Biochemist: Our target is a resolvase/invertase-type recombinase catalytic domain-containing protein from Eubacteriales, possibly just one domain of it: MSKKNKKLMCAVYLSVDAPDKEIQEKEEKQFRYIKDYCKGNGLKIVKSYHRAGLSRCEMQKHFVELARQIEVGELQAVVIANSRYISCGVYDLYMKVGRIAAAGGKVYSVDEGLLELPIQ

The starting binder is a nanobody: QVQLVETGGGSVQAGDSLTLSCAASERISRFLMLGWYRQVPGKEREPVAALKRLDGSTNYADSVEGRFTISRDNAKNTMYLRMSSLKPEDTAVYYCAASHSYNEDDEYEYWGQGTQVTVSS

Predicted starting complex, target first:
């Protein structure tokens, strides 16, 4: 048995680009996609969030709150479907991933695997 | 700044039906969890019904199963609790609740002010 059997507590962050009437269905599909990944990777989903009506830049406040929860031990990871859904540019992506890493957490992307950035 | 406002409470007789409404200040589709709770004075607030969007489930307290139905209408920006076959035991203050996030502990971020339902024998 690996250390991964000690299931990391994670939050799922859902973000889709779709017309309003399609958002609900696409978020449900994205959730199932992420849930399957979590089962195979020792991740226990304890919370789920979605971008709702925020732009990708505006969702930064959700990552601030996720980092806070990681700092206090409520979560250990954030799981997304793909990095393109959580940022409005490469710098914004690095800031979000870096904030989670600085809090002691990890960002997993189903499409890309563990997102690691230099944190020194 | 999310606001939830319950309407539709009142006094009815045992066996009657009543539908509660909960209007949201933002689109109801933006919530991942929707729920109804009730509280009898001197007792803890208890869950009545929940709608959890991501897994498509609805859940009901055993005491209301088969009599109450939670639903939503995205176009009207409203969720509902249809209560049928009401009993005096259903007398309580009913609260709607909602959350932009889903969690296993059923913790809701936003709560309405409550509406009184009184069921006379």
């Amino acid at each position: 048995m690996s250390k991964k059997n000690k299931k990391l507590m994670c939050a799922v962050y859902l973000s889709v680009d779709a017309p309003d009437k399609e958002i609900q269905e696409k978020e449900e599909k994205q959730f199932r996609y992420i849930k399957d990944y979590c089962k195979g990777n020792g991740l226990k989903i304890v919370k789920s969030y979605h971008r709702a009506g925020l732009s990708r830049c505006e969702m930064q406040k959700h990552f601030v709150e996720l980092a806070r929860q990681i700092e206090v031990g409520e979560l250990q990871a954030v799981v997304i479907a793909n990095s393109r859904y959580i940022s409005c540019g490469v710098y914004d992506l690095y800031m979000k991933v870096g904030r989670i890493a600085a809090a002691g957490g990890k960002v997993y992307s189903v499409d890309e695997g563990l997102l690691e950035l230099p944190i020194q | 700044q999310v606001q939830l406002v319950e309407t539709g409470g009142g006094s009815v007789q045992a066996g009657d039906s009543l539908t509660l409404s909960c209007a949201a200040s933002e689109r109801i589709s933006r919530f991942l969890m929707l729920g109804w709770y009730r509280q009898v004075p001197g007792k803890e607030r208890e869950p009545v019904a929940a709608l959890k969007r991501l897994d498509g489930s609805t859940n009901y307290a055993d005491s209301v199963e088969g009599r109450f139905t939670i639903s939503r209408d995205n176009a009207k920006n409203t969720m509902y609790l249809r209560m049928s076959s009401l009993k005096p035991e259903d007398t309580a203050v009913y609260y709607c609740a909602a959350s932009h996030s889903y969690n296993e502990d059923d913790e809701y971020e936003y709560w309405g002010q409550g509406t009184q339902v009184t069921v006379s024998s």

How does it sit?

Structural biologist: The complexes are computed models, and every binding outcome is a prediction drawn from them, not a measurement. Numbering is sequential along each chain, without an antibody scheme.

In CDR1, Leu32 rests against target Ser48, Tyr49 and His50, while Arg27 pairs with target Asp20. In CDR2, Arg53 pairs with target Glu27, and Leu54 meets target Leu14 and Phe31. Framework Arg72 and Asn74 hydrogen-bond to target Gln24. CDR3 follows a target strand, with Tyr102 and Glu104 making backbone hydrogen bonds to the strand's Ser48 and Val46.

Biochemist: Take binder phenylalanine 31 to isoleucine, leucine 32 to isoleucine and serine 101 to arginine. Phe31 grazes target His50, Leu32 covers target Ser48 through His50, and Ser101 meets target Tyr49. Is this variant a stronger or weaker candidate?

Structural biologist: Far weaker, the prediction suggests. No reliable binding arrangement emerges, and this variant alone cannot assign the blame.

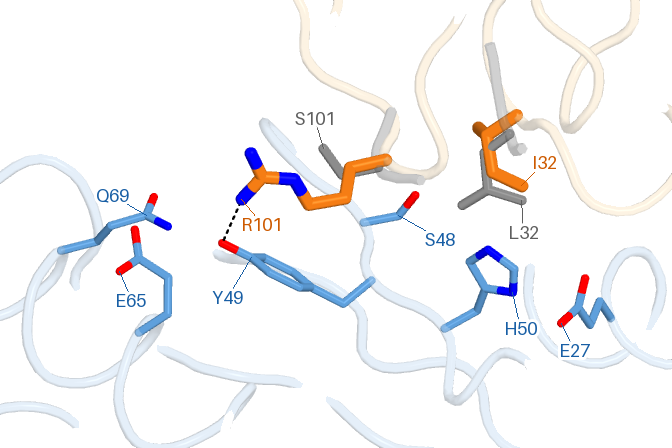
Serine 101 to arginine and leucine 32 to isoleucine, with old side chains gray, new ones orange, and target residues, including Ser48, Tyr49 and His50, blue. Here and below, any dashes link polar atoms that lie close in one sampled model; only those that persist from model to model count as bonds in the text.

Biochemist: Does leucine 32 to isoleucine alone, against that same stretch, damage the interface?

Structural biologist: Yes, predicted binding suffers badly, and the nanobody's placement becomes uncertain. Isoleucine is similarly hydrophobic but branches nearer the backbone, so shape probably matters here.

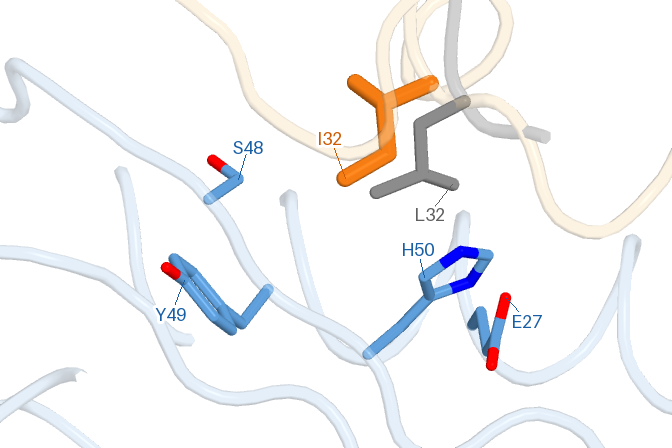
Leucine 32 to isoleucine, with target Glu27, Ser48, Tyr49 and His50.

Biochemist: Binder Ser29 only brushes target Gln24 and His50. With serine 29 to tyrosine, would binding suffer?

Structural biologist: No, modelled binding actually improves. Tyr29 hydrogen-bonds to target Asp20 and lies against both Asp20 and Ile23. Its hydroxyl-tipped ring plausibly spans a gap that serine cannot. This becomes the running best.

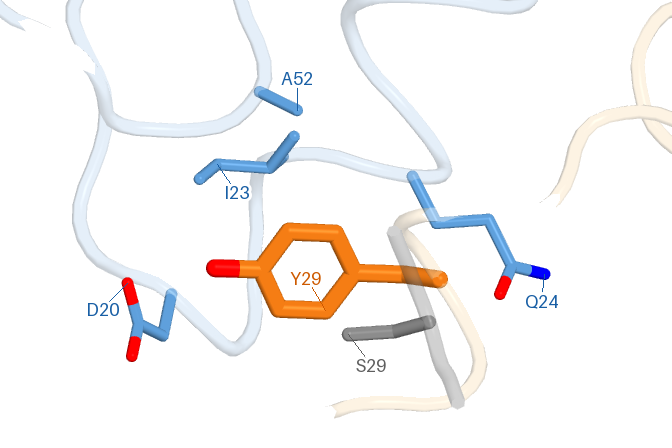
Serine 29 to tyrosine, with target Asp20, Ile23, Gln24 and Ala52.

Biochemist: On that background, would leucine 32 to phenylalanine, over target Ser48 through His50, count as affinity-maturing?

Structural biologist: No, it sharply erodes predicted affinity. There is no dependable complex to inspect, but the rigid ring may be too bulky for the space leucine fills.

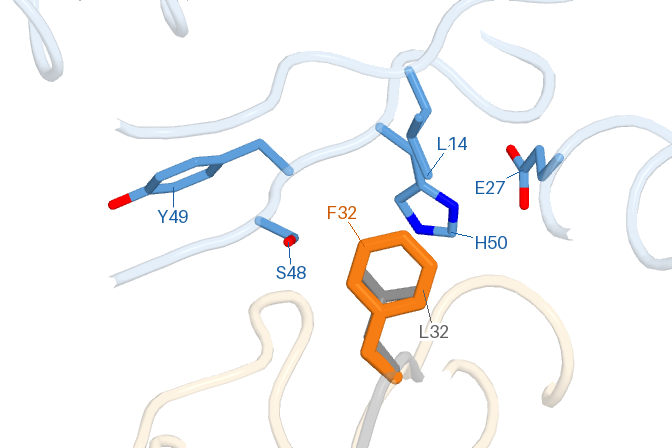
Leucine 32 to phenylalanine, with target Leu14, Glu27 and Ser48 through His50.

Biochemist: Binder Tyr29 touches target Asp20 and Ile23. Does tyrosine 29 to arginine leave binding intact?

Structural biologist: No, it severely impairs computed binding. Arg29 forms a salt bridge with target Asp20, but the ring's packing disappears. A charge pair apparently cannot replace that fit, so Tyr29 stays.

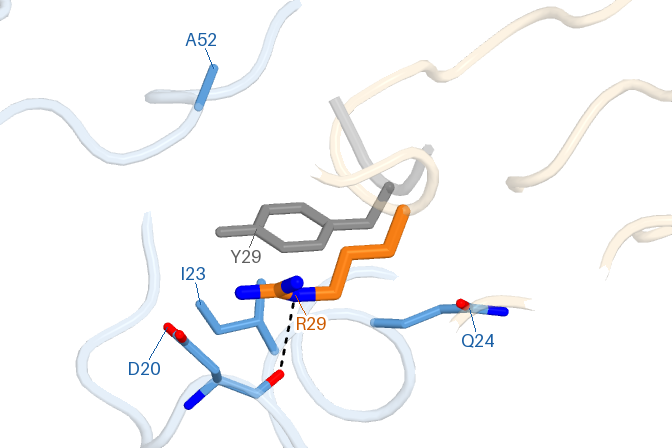
Tyrosine 29 to arginine, with target Asp20, Ile23, Gln24 and Ala52.

Biochemist: Does binder leucine 32 to alanine, at the contact with target Ser48 through His50, raise, lower or preserve binding?

Structural biologist: It lowers predicted binding greatly, leaving no trustworthy placement. Alanine probably covers too little surface. With smaller, larger and differently branched replacements all faring poorly, the site seems to select leucine's particular shape.

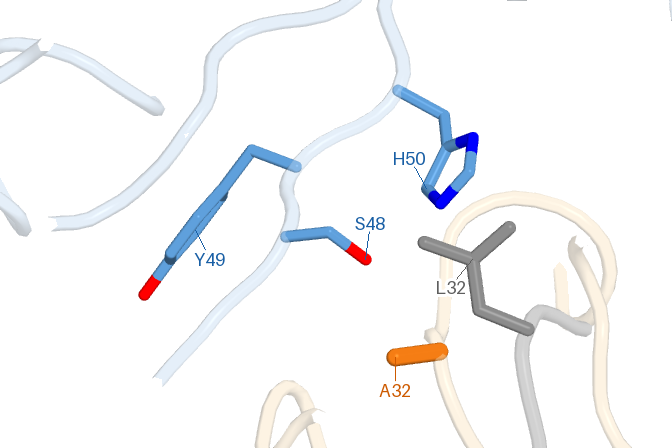
Leucine 32 to alanine, with target Ser48, Tyr49 and His50.

Biochemist: Binder Arg53 leans on target Gln24 and forms a salt bridge with Glu27. Does arginine 53 to tyrosine make a stronger or weaker candidate?

Structural biologist: A much weaker one in the prediction, with no convincing bound orientation. A neutral ring presumably cannot replace a flexible, positive side chain beside this acidic helix.

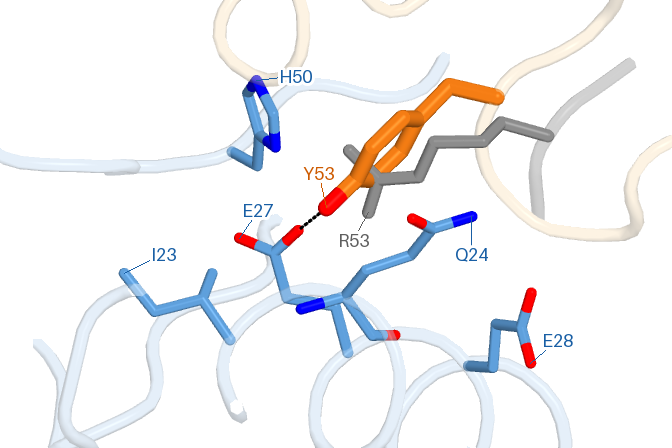
Arginine 53 to tyrosine, with target Gln24, Glu27 and Glu28.

Biochemist: Can you tell me whether arginine 53 to histidine, at those same contacts, damages the interface?

Structural biologist: Yes, binding is expected to suffer, though less drastically. The nanobody sits differently, with His53 against target Phe31 and the old contacts gone. Short and mostly neutral, histidine is probably a poor partner for target Glu27.

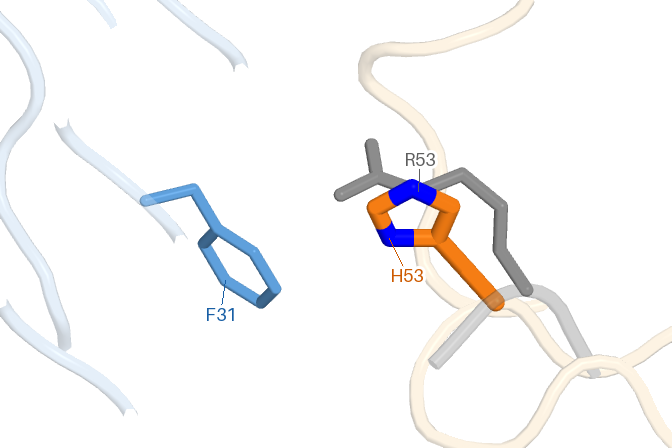
Arginine 53 to histidine near target Phe31, with the old binder laid onto the new pose.

Biochemist: Now combine binder arginine 27 to valine, tyrosine 29 to threonine and leucine 32 to isoleucine. In the running best, Arg27 only skims target Asp20, Tyr29 meets target Asp20 and Ile23, and Leu32 covers its usual strand. Would binding suffer?

Structural biologist: Yes, predicted binding suffers heavily, and the arrangement is unresolved. Ile32 is harmful alone and could suffice to explain this, so we learn little about the other substitutions.

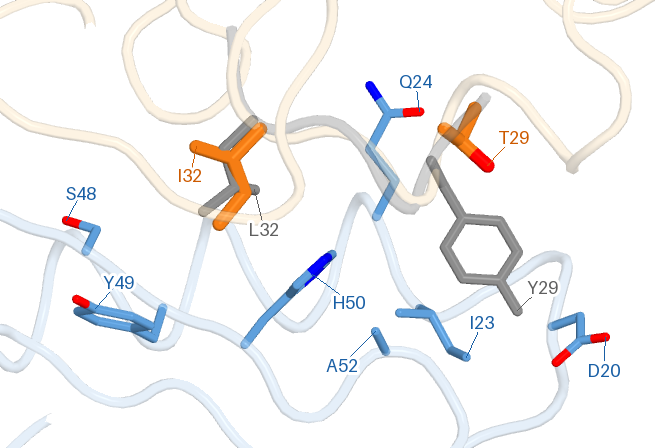
Leucine 32 to isoleucine and tyrosine 29 to threonine, with target Asp20, Ile23 and Ser48 through His50.

Biochemist: Binder Arg30 hydrogen-bonds through its backbone to target His50 and rests on Ala52. Would arginine 30 to serine mature affinity?

Structural biologist: No, modelled affinity falls steeply. The backbone bond survives, but the contact with target Ala52 goes. Arginine's long side chain may therefore supply useful packing against that loop.

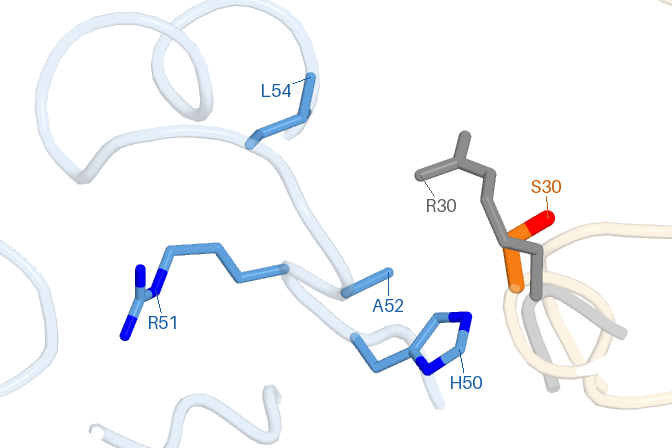
Arginine 30 to serine, with the target's His50, Arg51, Ala52 and Leu54.

Biochemist: Binder His100 scarcely reaches target His50. Does histidine 100 to asparagine leave binding intact?

Structural biologist: No, predicted binding is greatly impaired. Asn100 makes the same marginal contact, so the contacts do not explain the loss.

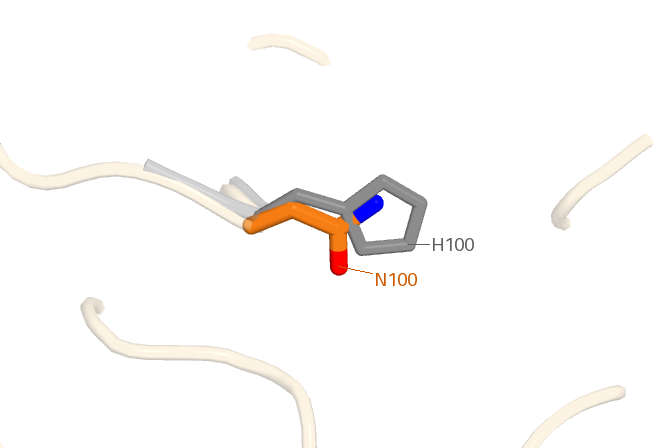
Histidine 100 to asparagine, with no target residue close enough to draw.

Biochemist: Binder Ser101 sits against target Tyr49. Does serine 101 to threonine raise, lower or preserve binding?

Structural biologist: It raises computed binding. Thr101 touches the same tyrosine, so no new partner explains the gain; its extra methyl may tighten the fit or steady the backbone. It joins Tyr29 in the running best.

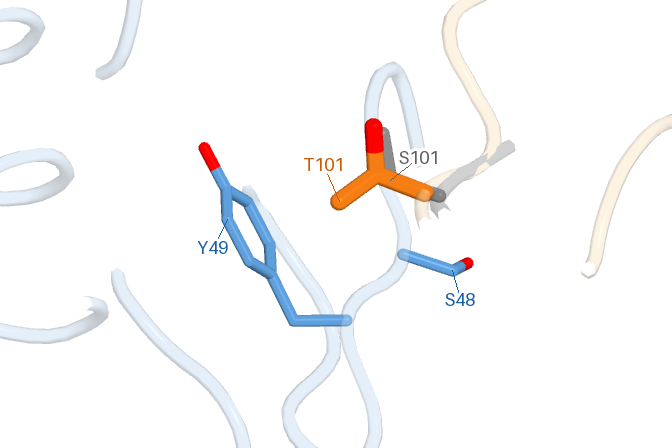
Serine 101 to threonine, with target Ser48 and Tyr49.

Biochemist: Consider binder tyrosine 29 to phenylalanine, arginine 53 to tryptophan and histidine 100 to glutamine. Tyr29 now touches target Asp20, Ile23 and Gln24, Arg53 engages target Gln24 and Glu27, and His100 grazes target His50. Stronger or weaker?

Structural biologist: Far weaker, by prediction. Phe29 meets target Asp20, Ile23 and Ala52 but lacks the hydrogen bond. Trp53 keeps target Gln24 without the salt bridge, and Gln100 remains peripheral. Binder Tyr102 also loses contact with target Lys47. The missing polar interactions may matter, but the effects cannot be separated.

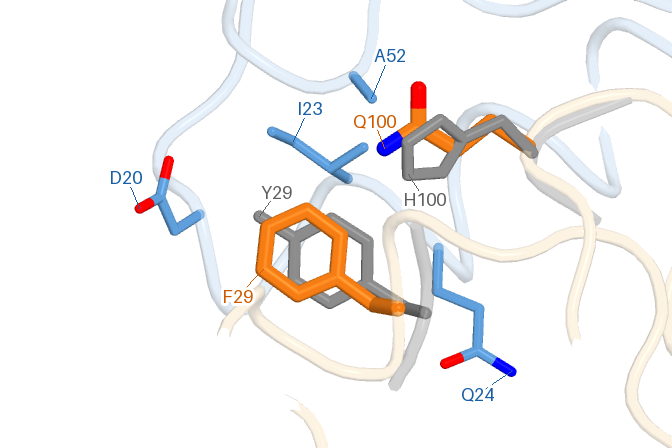
Tyrosine 29 to phenylalanine and histidine 100 to glutamine, with target Asp20, Ile23, Gln24 and Ala52.

Biochemist: Binder Glu104 pairs with target Lys44, besides its packing and backbone bond with Val46. Does glutamate 104 to tryptophan damage the interface?

Structural biologist: Yes, modelled binding suffers severely. Trp104 retains both interactions with target Val46, but the salt bridge goes, as does binder Tyr102's contact with target Lys47. The charge pair probably helps secure CDR3 along the strand.

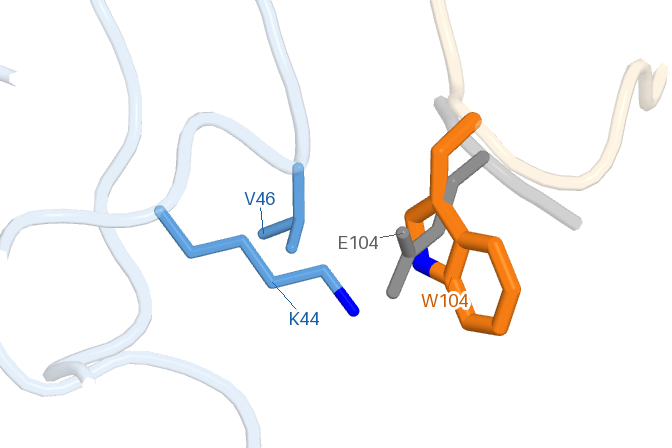
Glutamate 104 to tryptophan, with target Lys44 and Val46.

Biochemist: Take binder lysine 52 to tyrosine, aspartate 55 to glutamate and tyrosine 102 to tryptophan. Lys52 and Asp55 have no consistent target partner, while Tyr102 lies along target Val46, Lys47 and Ser48. Would binding suffer?

Structural biologist: No, it is predicted to improve, and all three enter the running best. Glu55 reaches target Phe31 and forms a salt bridge with Lys35. Trp102 keeps the old packing and backbone bond while extending to target Ile45. Tyr52 makes no lasting contact. Greater reach at 55 and 102 plausibly helps, though no substitution is isolated.

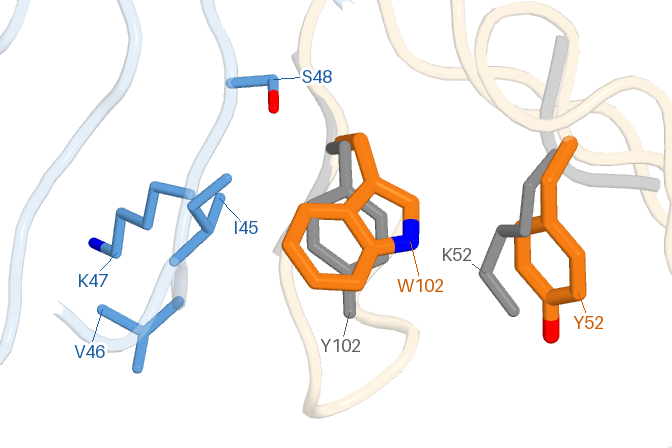
Tyrosine 102 to tryptophan and lysine 52 to tyrosine, with target Ile45 through Ser48.

Biochemist: In this design, binder Arg27 forms a salt bridge with target Asp20. Would arginine 27 to lysine be affinity-maturing?

Structural biologist: No, predicted affinity stays about flat. Lys27 makes the same bridge, suggesting either positive side chain serves. The running best keeps arginine.

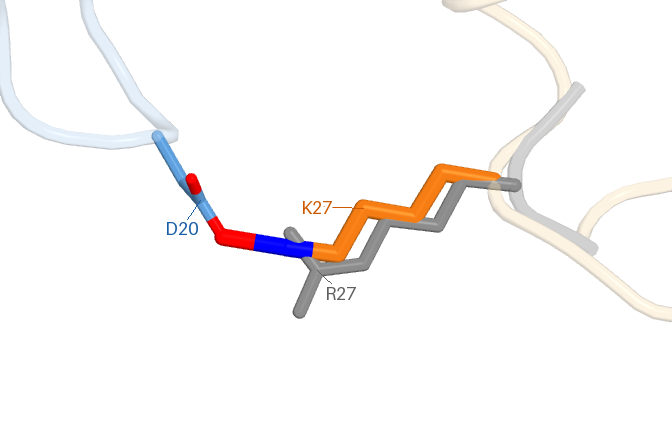
Arginine 27 to lysine, with target Asp20.

Biochemist: What about binder leucine 32 to tyrosine, leucine 54 to lysine and glutamate 55 to glycine? Leu32 covers target Ser48 through His50, Leu54 meets target Leu14 and Phe31, and Glu55 engages target Phe31 and Lys35. Is binding left intact?

Structural biologist: No, computed binding is badly impaired, with no credible placement. Tyr32 may crowd the site, as suspected for phenylalanine. Lys54 brings charge to a hydrophobic patch, and Gly55 cannot form a salt bridge. Any of these could contribute.

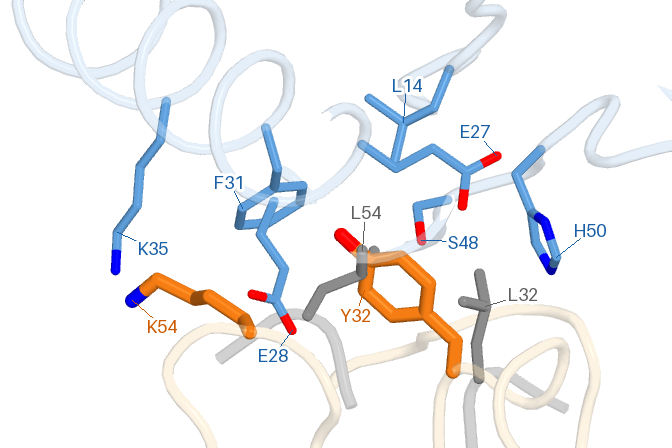
Leucine 32 to tyrosine and leucine 54 to lysine, with target residues including Leu14, Phe31, Ser48 and His50.

Biochemist: Which design is best overall?

Structural biologist: The one carrying Tyr29, Tyr52, Glu55, Thr101 and Trp102. It is predicted to bind far better than the start, with a confidently modelled interface: QVQLVETGGGSVQAGDSLTLSCAASERIYRFLMLGWYRQVPGKEREPVAALYRLEGSTNYADSVEGRFTISRDNAKNTMYLRMSSLKPEDTAVYYCAASHTWNEDDEYEYWGQGTQVTVSS

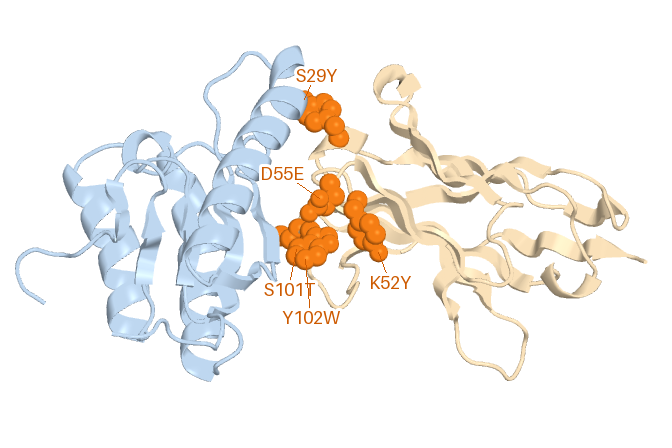
The final complex, with the target pale blue, the binder pale orange and side chains that differ from the start as orange spheres.

Biochemist: So what does this target want from a binder?

Structural biologist: Along the target strand from Lys44 to His50, the predictions favor backbone pairing supported by well-fitted side chains. That means binder leucine at 32, threonine at 101, a large aromatic at 102 and glutamate at 104, opposite target Lys44. Binder Arg30 appears useful against the adjoining loop.

On the helical side, they favor tyrosine at binder position 29, for packing and hydrogen bonding together, and arginine at 53, which pairs with target Glu27 and Glu28 in the final model. Arginine or lysine serves at 27. The best design also places Leu54 on the hydrophobic patch, Glu55 by target Lys35, and Arg72 and Asn74 by target Gln24, though their individual worth is untested.

The predictions argue against reshaping binder Leu32, trading Tyr29's ring for a charge, shortening Arg30 or giving up the salt bridges at 53 and 104. They also favor keeping binder His100, where sparse contact does not make substitution safe.